Engineer: The starting design is a 63-residue minibinder against a lytic transglycosylase subunit from Pseudomonas, possibly a single domain of it. How does it sit?

Target: MLFAIALQESGARLRGHLMPWPWTLNVAGKPQRFARRDEACAALKQALIRHDPKRIDVGLGQTNLGYHPDRYHSACEALDPRANLAVTAALLRAHYADSGDWAVAAGRYHRPAGGKPAARYRRQFSQHWQRVQAVVASPRGPQP

Starting design: DEEKQKEDLAETIEVLIEFALEEFKDNPKIRKELKKFRKEVKKASSLEELEDIYERMTILVTQ

The two are predicted to dock like this:
Amino acid sequence: MLFAIALQESGARLRGHLMPWPWTLNVAGKPQRFARRDEACAALKQALIRHDPKRIDVGLGQTNLGYHPDRYHSACEALDPRANLAVTAALLRAHYADSGDWAVAAGRYHRPAGGKPAARYRRQFSQHWQRVQAVVASPRGPQP
Amino acid sequence: DEEKQKEDLAETIEVLIEFALEEFKDNPKIRKELKKFRKEVKKASSLEELEDIYERMTILVTQ
């Protein structure tokens, strides 16, 4: 489940395959991806000077800094793969406890207020989740 | 610094493997492959090697 969220939120193409990418920002609806962590951190600091933190999503799970201000010790900690995924998992569990459905929880994670494209996000997440669940259930692993 | 870039990518892959090992706890074939990737990450000496490992791991868990 967590891998499917990371893929949906921060996926970047590497060698023709979509992979979660930790050095990823979304600033005021504009996605930005960086080759290096220090580049992403510098861009994040600039974004915080110019924009409301509620308009900034960071890292593998695209954690929103404005709606979750107490989850990190500093803004650039949100880029850390371990810290970001731990926060993402905690937020998803809270949504799952409220909804009882992982696809609904994923949509709520993306749009906490239920929001305009939540249905589209739920469909995209469900496709990623179905692929991951098929691999989990397969004794032979993924097929080419 | 390229060395720092390698260390950061290696950490990313290792973290994702940790979460994947829990998700695939009932699939010994996939867990065996994930453990091999974890060993490969620790031995990798270049960014290209890490990117190759990451691609192969992503294919394993999403196919």

Analyst: Every structure and binding outcome here comes from computer prediction, with nothing measured. Binder helix 1 runs from target R36 and R37, past W21, W23, P81 and R82, to L2 and F3. Helix 3 lies along the target strand from L14 to P20 and also reaches F3. This design is our first baseline.

Engineer: Take mutant N27R/Y54K. Loop residue N27 hydrogen-bonds to the backbone of target V136, and Y54 in helix 3 rests on target M19, P20 and W21, hydrogen-bonding to the P20 backbone.

Analyst: It is predicted to bind far more weakly, and no reliable pose emerges. Lysine may suit that nonpolar patch poorly, though N27R could also be responsible.

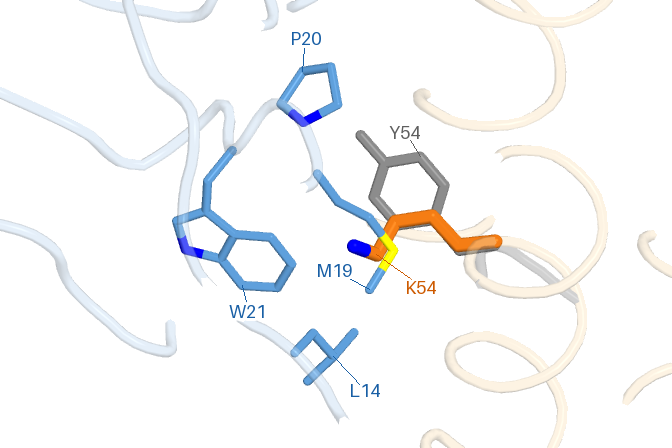
Y54K overlaid on the baseline pose by target M19, P20 and W21, with the old side chain gray, the new one orange and target residues blue. Dashes in these pictures mark polar contacts in a single prediction; the text goes by what most predictions agree on, which may be fewer bonds.

Engineer: What about D1S/D8R/F19H? D1 has no steady partner. In helix 1, D8 lies on target W23 and salt-bridges to R37, while F19 covers target L2 and L85.

Analyst: The predicted effect is strongly negative, with the binder's placement uncertain. Arginine would face another positive charge, and histidine would make a greasy contact more polar. Either could hurt.

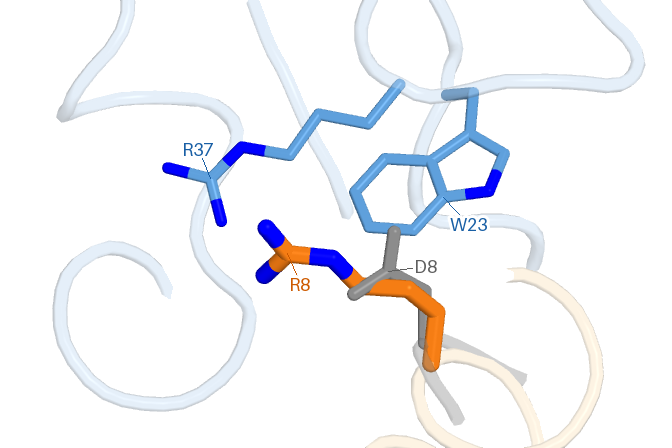
D8R beside target W23 and R37.

Engineer: In E51L/E55D/Q63T, E51 touches target L14, and the terminal Q63 touches target P142. E55 lies across target R15, H17 and M19, with a salt bridge to R15 and a hydrogen bond to H17.

Analyst: It ranks about level, in a shifted pose. L51 spreads over target L14, R15 and M19, D55 keeps only H17, and T63 grazes W129 and Q133. Binder E48 picks up R15, but the salt bridges from D8 and D52 go, as does Y54's contact with target W21. Gains and losses may cancel.

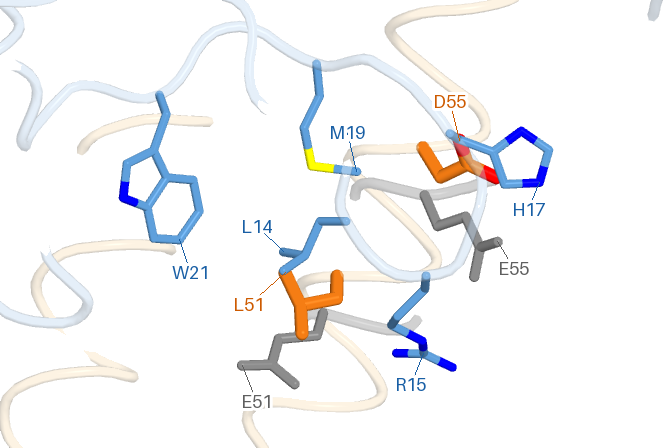
E55D and E51L near target L14, R15, H17 and M19.

Engineer: L9W/L60R changes L9, which leans on target W21 from helix 1, and binder L60, which only brushes target V135.

Analyst: Predicted binding is essentially unchanged. W9 covers target W21, P22 and W23, and R60 reaches P142, but binder Y54 loses W21. The extra bulk seems merely to redistribute contact.

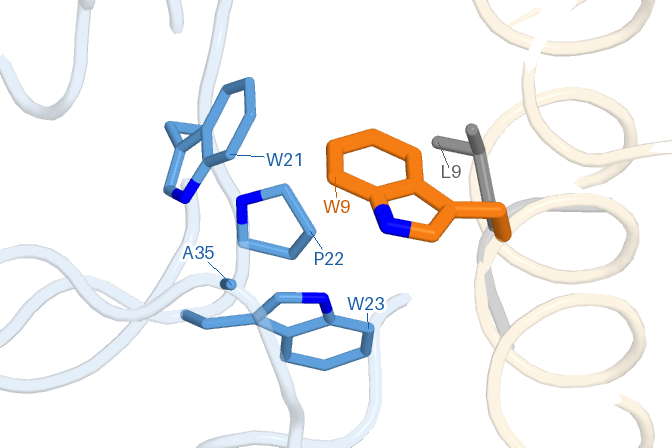
L9W against target W21, P22 and W23.

Engineer: E55D/T58F shortens the acid facing target R15 and H17, and replaces T58, which sits on target F3 and M19.

Analyst: This mutant ranks lower and lacks a dependable pose. E55D appeared in a neutral combination earlier, so I suspect the phenylalanine crowds the interface, though it isn't tested alone.

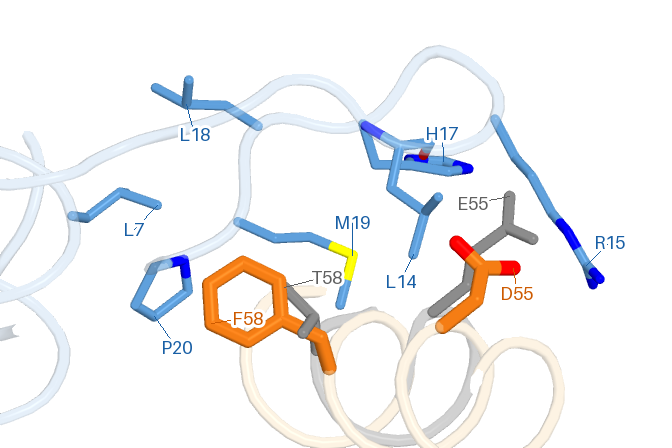
E55D and T58F along target R15, H17, M19 and P20.

Engineer: And V15Q/I30L? V15 nestles against target P81 and R82, while I30 in helix 2 skims target V135.

Analyst: It comes out far behind in the prediction, without a settled binding mode. The likelier cause is trading a compact hydrophobic group for a longer polar one beside the proline.

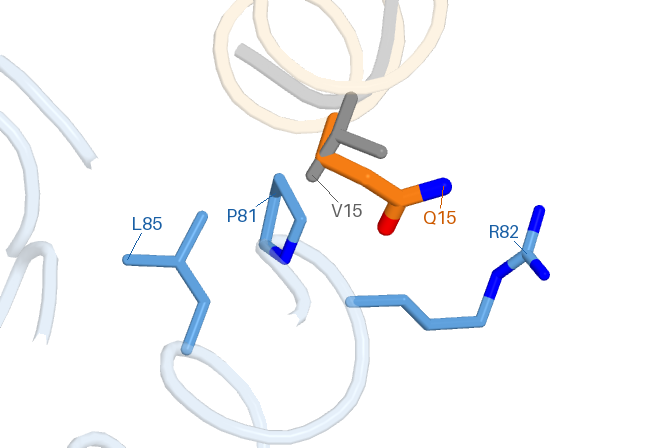
V15Q near target P81, R82 and L85.

Engineer: F24V/D52S alters F24, which meets target V136 at the end of helix 1, and D52, which salt-bridges to target R15.

Analyst: The predicted effect is neutral. V24 still reaches V136, binder N27 now packs there too, and S52 has no stable partner. Neither the ring nor that salt bridge looks essential.

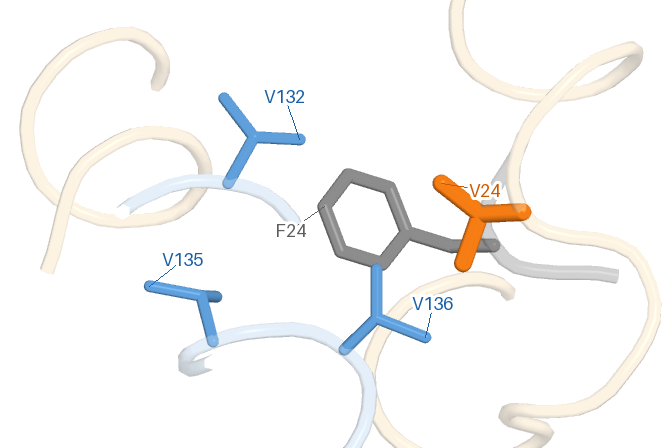
F24V beside target V132, V135 and V136.

Engineer: Consider D8K/E23V/Y54V. D8 pairs with target R37, E23 hydrogen-bonds to the backbone of target M1, and Y54 covers target M19 through W21.

Analyst: Together they are predicted to weaken binding sharply, and the pose is unresolved. Charge repulsion, a lost hydrogen bond and too short a side chain at 54 are all plausible.

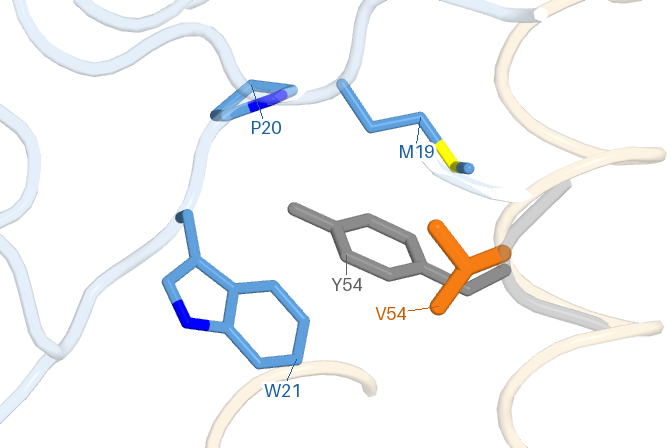
Y54V overlaid on the baseline pose by target M19, P20 and W21.

Engineer: E18D/Y54F shortens the helix 1 acid paired with target R82 and removes the hydroxyl from the ring on target M19, P20 and W21.

Analyst: This one is predicted to bind more tightly and becomes the baseline. D18 keeps the salt bridge and F54 keeps the packing, while binder E55 packs less against target R15. The hydrogen bond to P20 appears dispensable, but the contacts don't explain the gain.

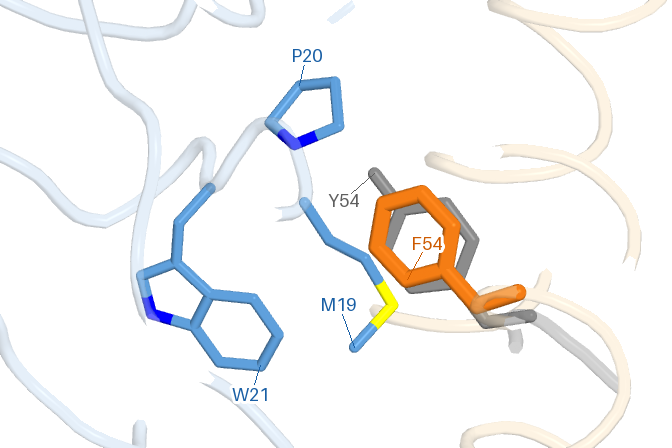
Y54F against target M19, P20 and W21.

Engineer: E23W/F54Y restores that hydroxyl and replaces E23, which lies against target M1 and bonds to its backbone.

Analyst: The mutant ranks lower. W23 of the binder touches target M1 and W102 without the hydrogen bond. Y54 regains its bond to target P20 but lets go of W21. Either loss could matter.

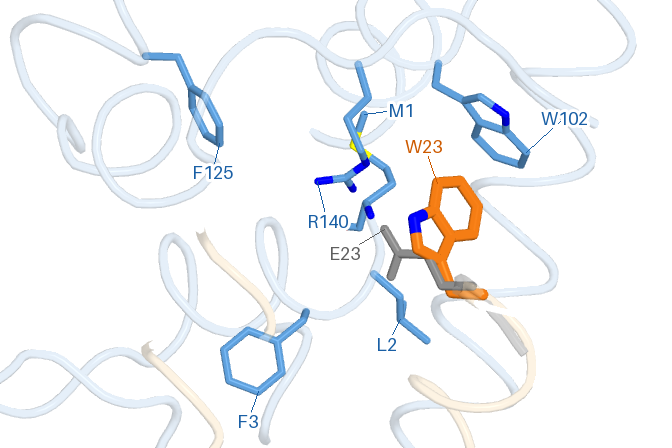
E23W near target M1, L2, F3 and W102.

Engineer: How about D8K/I59E? D8 is still by target W23 and R37, and I59 in helix 3 touches target H17.

Analyst: The predicted effect is heavily negative, with no trustworthy pose. Every mutant so far with a positive charge at 8 falls far behind, consistent with repulsion by R37, though each carries other mutations.

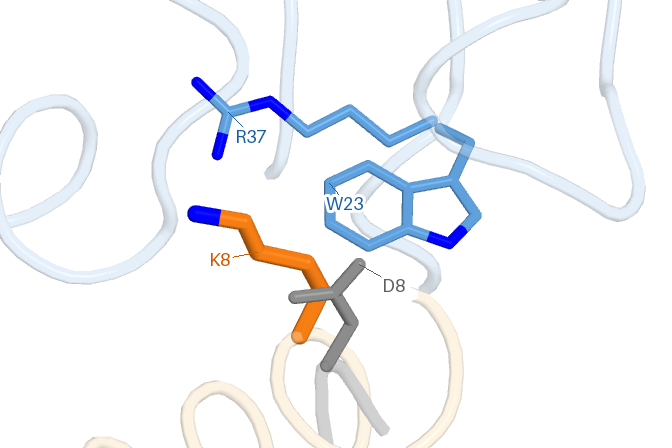
D8K next to target W23 and R37.

Engineer: In I30M/T58S/Q63H, I30 currently has no lasting contact, T58 sits on target F3 and M19, and Q63 grazes target R131.

Analyst: It comes out behind in the prediction. M30 reaches target V135, H63 stays peripheral and binder E55 regains packing on target R15. However, S58 keeps only M19, and binder M57 also loses target F3. Uncovering that ring is a likely cost.

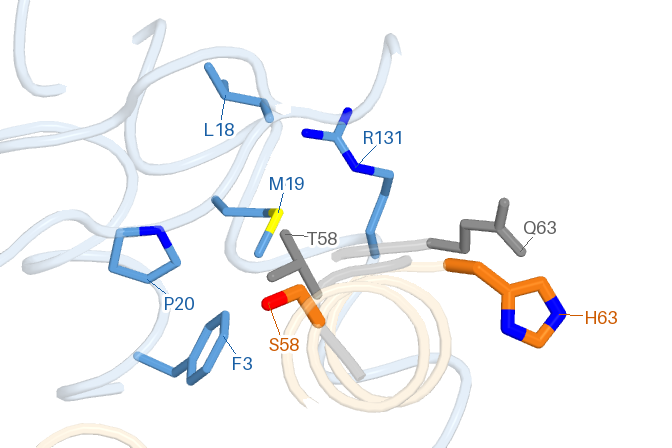
T58S and Q63H with target F3, M19, P20 and R131.

Engineer: Now Q5Y/E11R/Q63D. In helix 1, Q5 bonds to the backbone of target A35 and rests on R36, and E11 sits near the like-charged target D80. Q63 hardly touches anything.

Analyst: Binding is predicted to weaken greatly, and no clear pose forms. Arginine might have complemented D80, but it also brings positive charge near target R37. Losing Q5's hydrogen bond is another candidate.

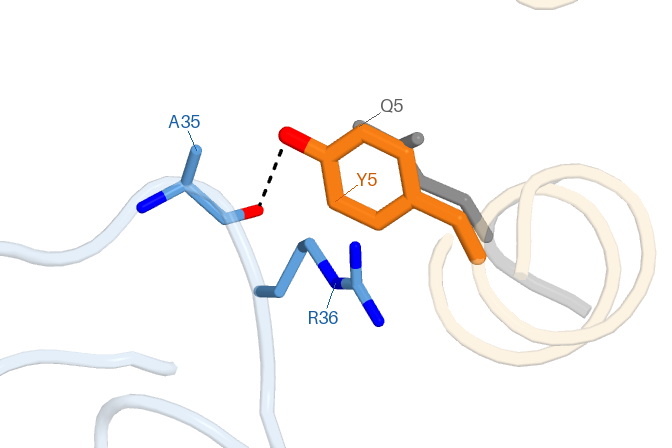
Q5Y beside target A35 and R36.

Engineer: D1S/F54H changes D1, which brushes target R36, and the phenyl ring on target M19, P20 and W21.

Analyst: It ranks about the same. S1 makes no steady contact, while H54 packs on M19 and W21 and hydrogen-bonds to the P20 backbone. A more polar ring seems acceptable here.

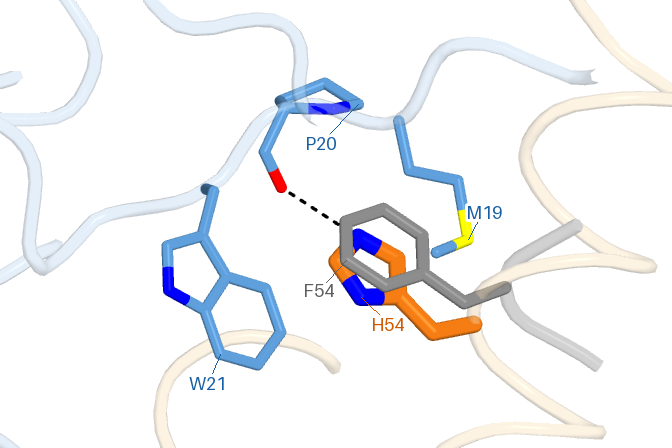
F54H against target M19, P20 and W21.

Engineer: E11Q/E51D neutralizes the acid near target D80 and shortens the one touching target L14.

Analyst: The predicted effect is negative. Q11 only skims target R37 and D80, and D51 still touches L14. The contacts offer no clear cause, but removing the like charge isn't enough in this pairing.

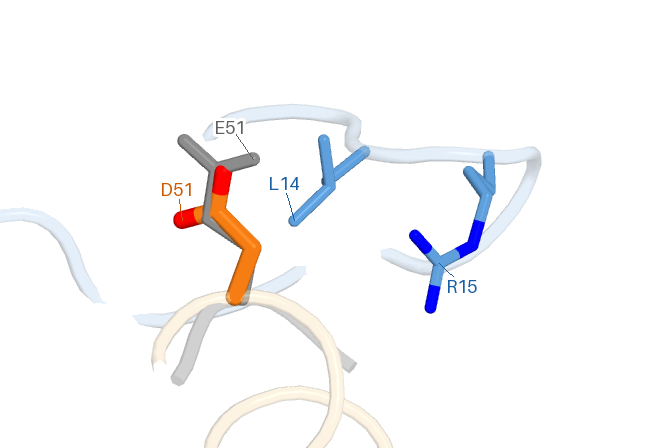
E51D near target L14 and R15.

Engineer: Then E11Y/F54L/E55M. E11 faces target D80, F54 covers target M19 through W21, and E55 bonds with target R15 and H17 while touching M19.

Analyst: These are predicted to strengthen binding, and all enter the baseline. Y11 hydrogen-bonds to D80 and packs on it and target P81. L54 holds M19 and W21, and M55 lies on H17 and M19. Binder T58 gains target L7, while T62 loses F3. Turning a repulsion into a bond plus packing may drive the gain, though no mutation is isolated.

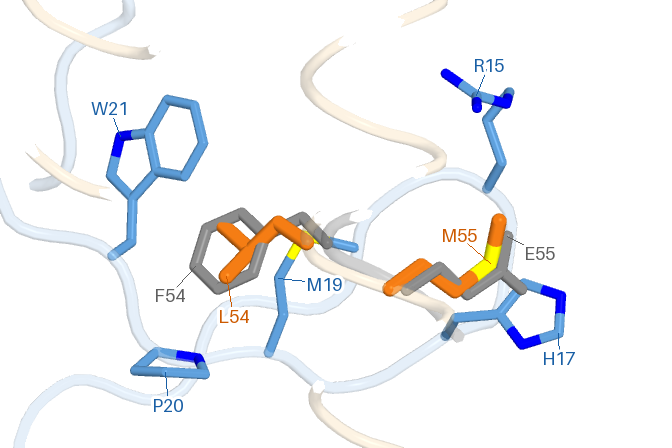
E55M and F54L by target R15, H17, M19, P20 and W21.

Engineer: T12A/M55Y changes T12, which faces target P22 and P81 from helix 1, and the methionine on target H17 and M19.

Analyst: It comes out ahead in the prediction, so both mutations carry forward. A12 touches target P22, W23 and P81, and Y55 rests on H17. Binder L16 gains target L60, N27 gains V136 and E51 gains W21. The smaller alanine may let the helix settle closer, though the tyrosine could contribute too.

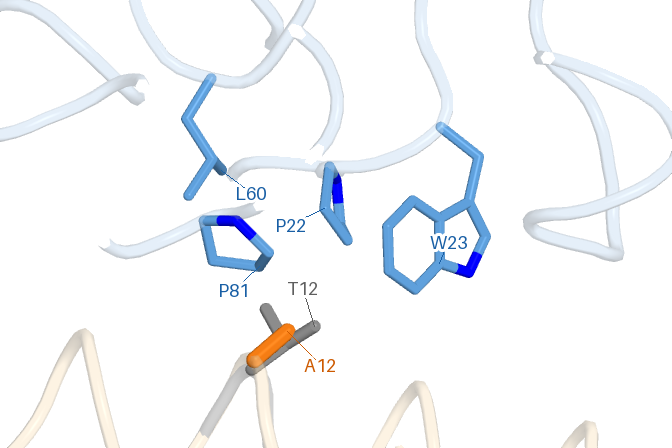
T12A among target P22, W23, L60 and P81.

Engineer: What of S46T/E51Y? S46 is in a loop with no steady target contact. E51 now touches target L14 and W21 and salt-bridges to R15.

Analyst: The prediction hardly moves. T46 stays uninvolved, Y51 keeps only W21, and binder E48 takes over R15, which perhaps compensates.

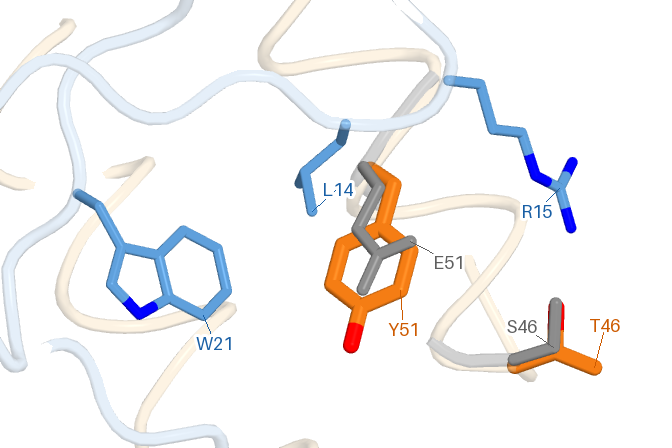
E51Y and S46T with target L14, R15 and W21.

Engineer: E23D/Y55E shortens the acid bonded to target M1 and puts glutamate back in place of the ring on target H17.

Analyst: It is predicted to bind more weakly. D23 bonds to the backbone of target M1 and L2, E55 bonds to H17 and touches M19, and binder L16, T58 and I59 add contacts. But binder N27 loses target V136, and E51 loses L14 and W21. That lost packing may outweigh the new hydrogen bonds.

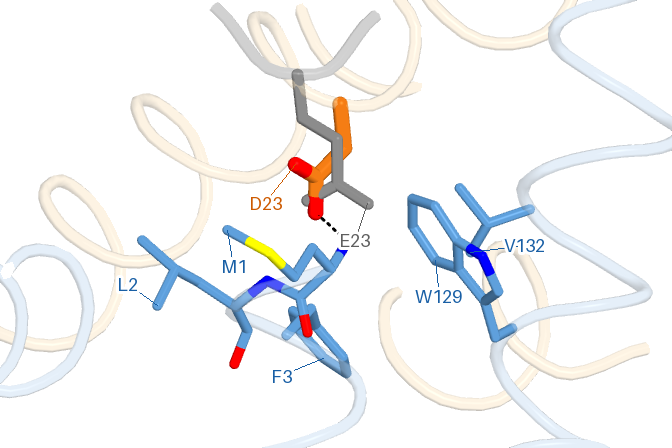
E23D near target M1, L2 and F3.

Engineer: Which design is best overall?

Analyst: The baseline carrying E11Y/T12A/E18D/Y54L/E55Y relative to the start. It ranks far higher than the starting design, with a confidently predicted interface.

Final design: DEEKQKEDLAYAIEVLIDFALEEFKDNPKIRKELKKFRKEVKKASSLEELEDILYRMTILVTQ

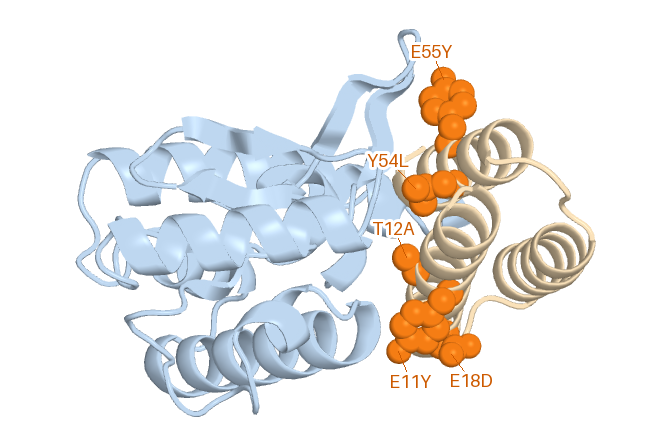
The final complex, with the target pale blue, the binder pale orange and side chains that differ from the start as orange spheres.

Engineer: So what does this target want from a binder?

Analyst: The predictions favor a largely nonpolar face with a few polar anchors, although the mutations come in groups, so individual preferences remain inferences. On helix 1, that means tyrosine at 11 for target D80 and P81, a small residue at 12 by target P22 and W23, and hydrophobic side chains at 9, 15, 16 and 19. Keep acids at 8 and 18 near target R37 and R82, and Q5 and E23 for bonds to the target backbone.

On helix 3, they favor leucine or a ring at 54 over target M19 to W21, an uncharged residue such as tyrosine at 55 against target H17, and threonine at 58, covering target F3 with binder M57, V61 and T62. Positions 24 and 52 look forgiving. Avoid positive charge at 8 above all, and be wary of polar replacements at 15 and 19, lysine or valine at 54, and phenylalanine or serine at 58.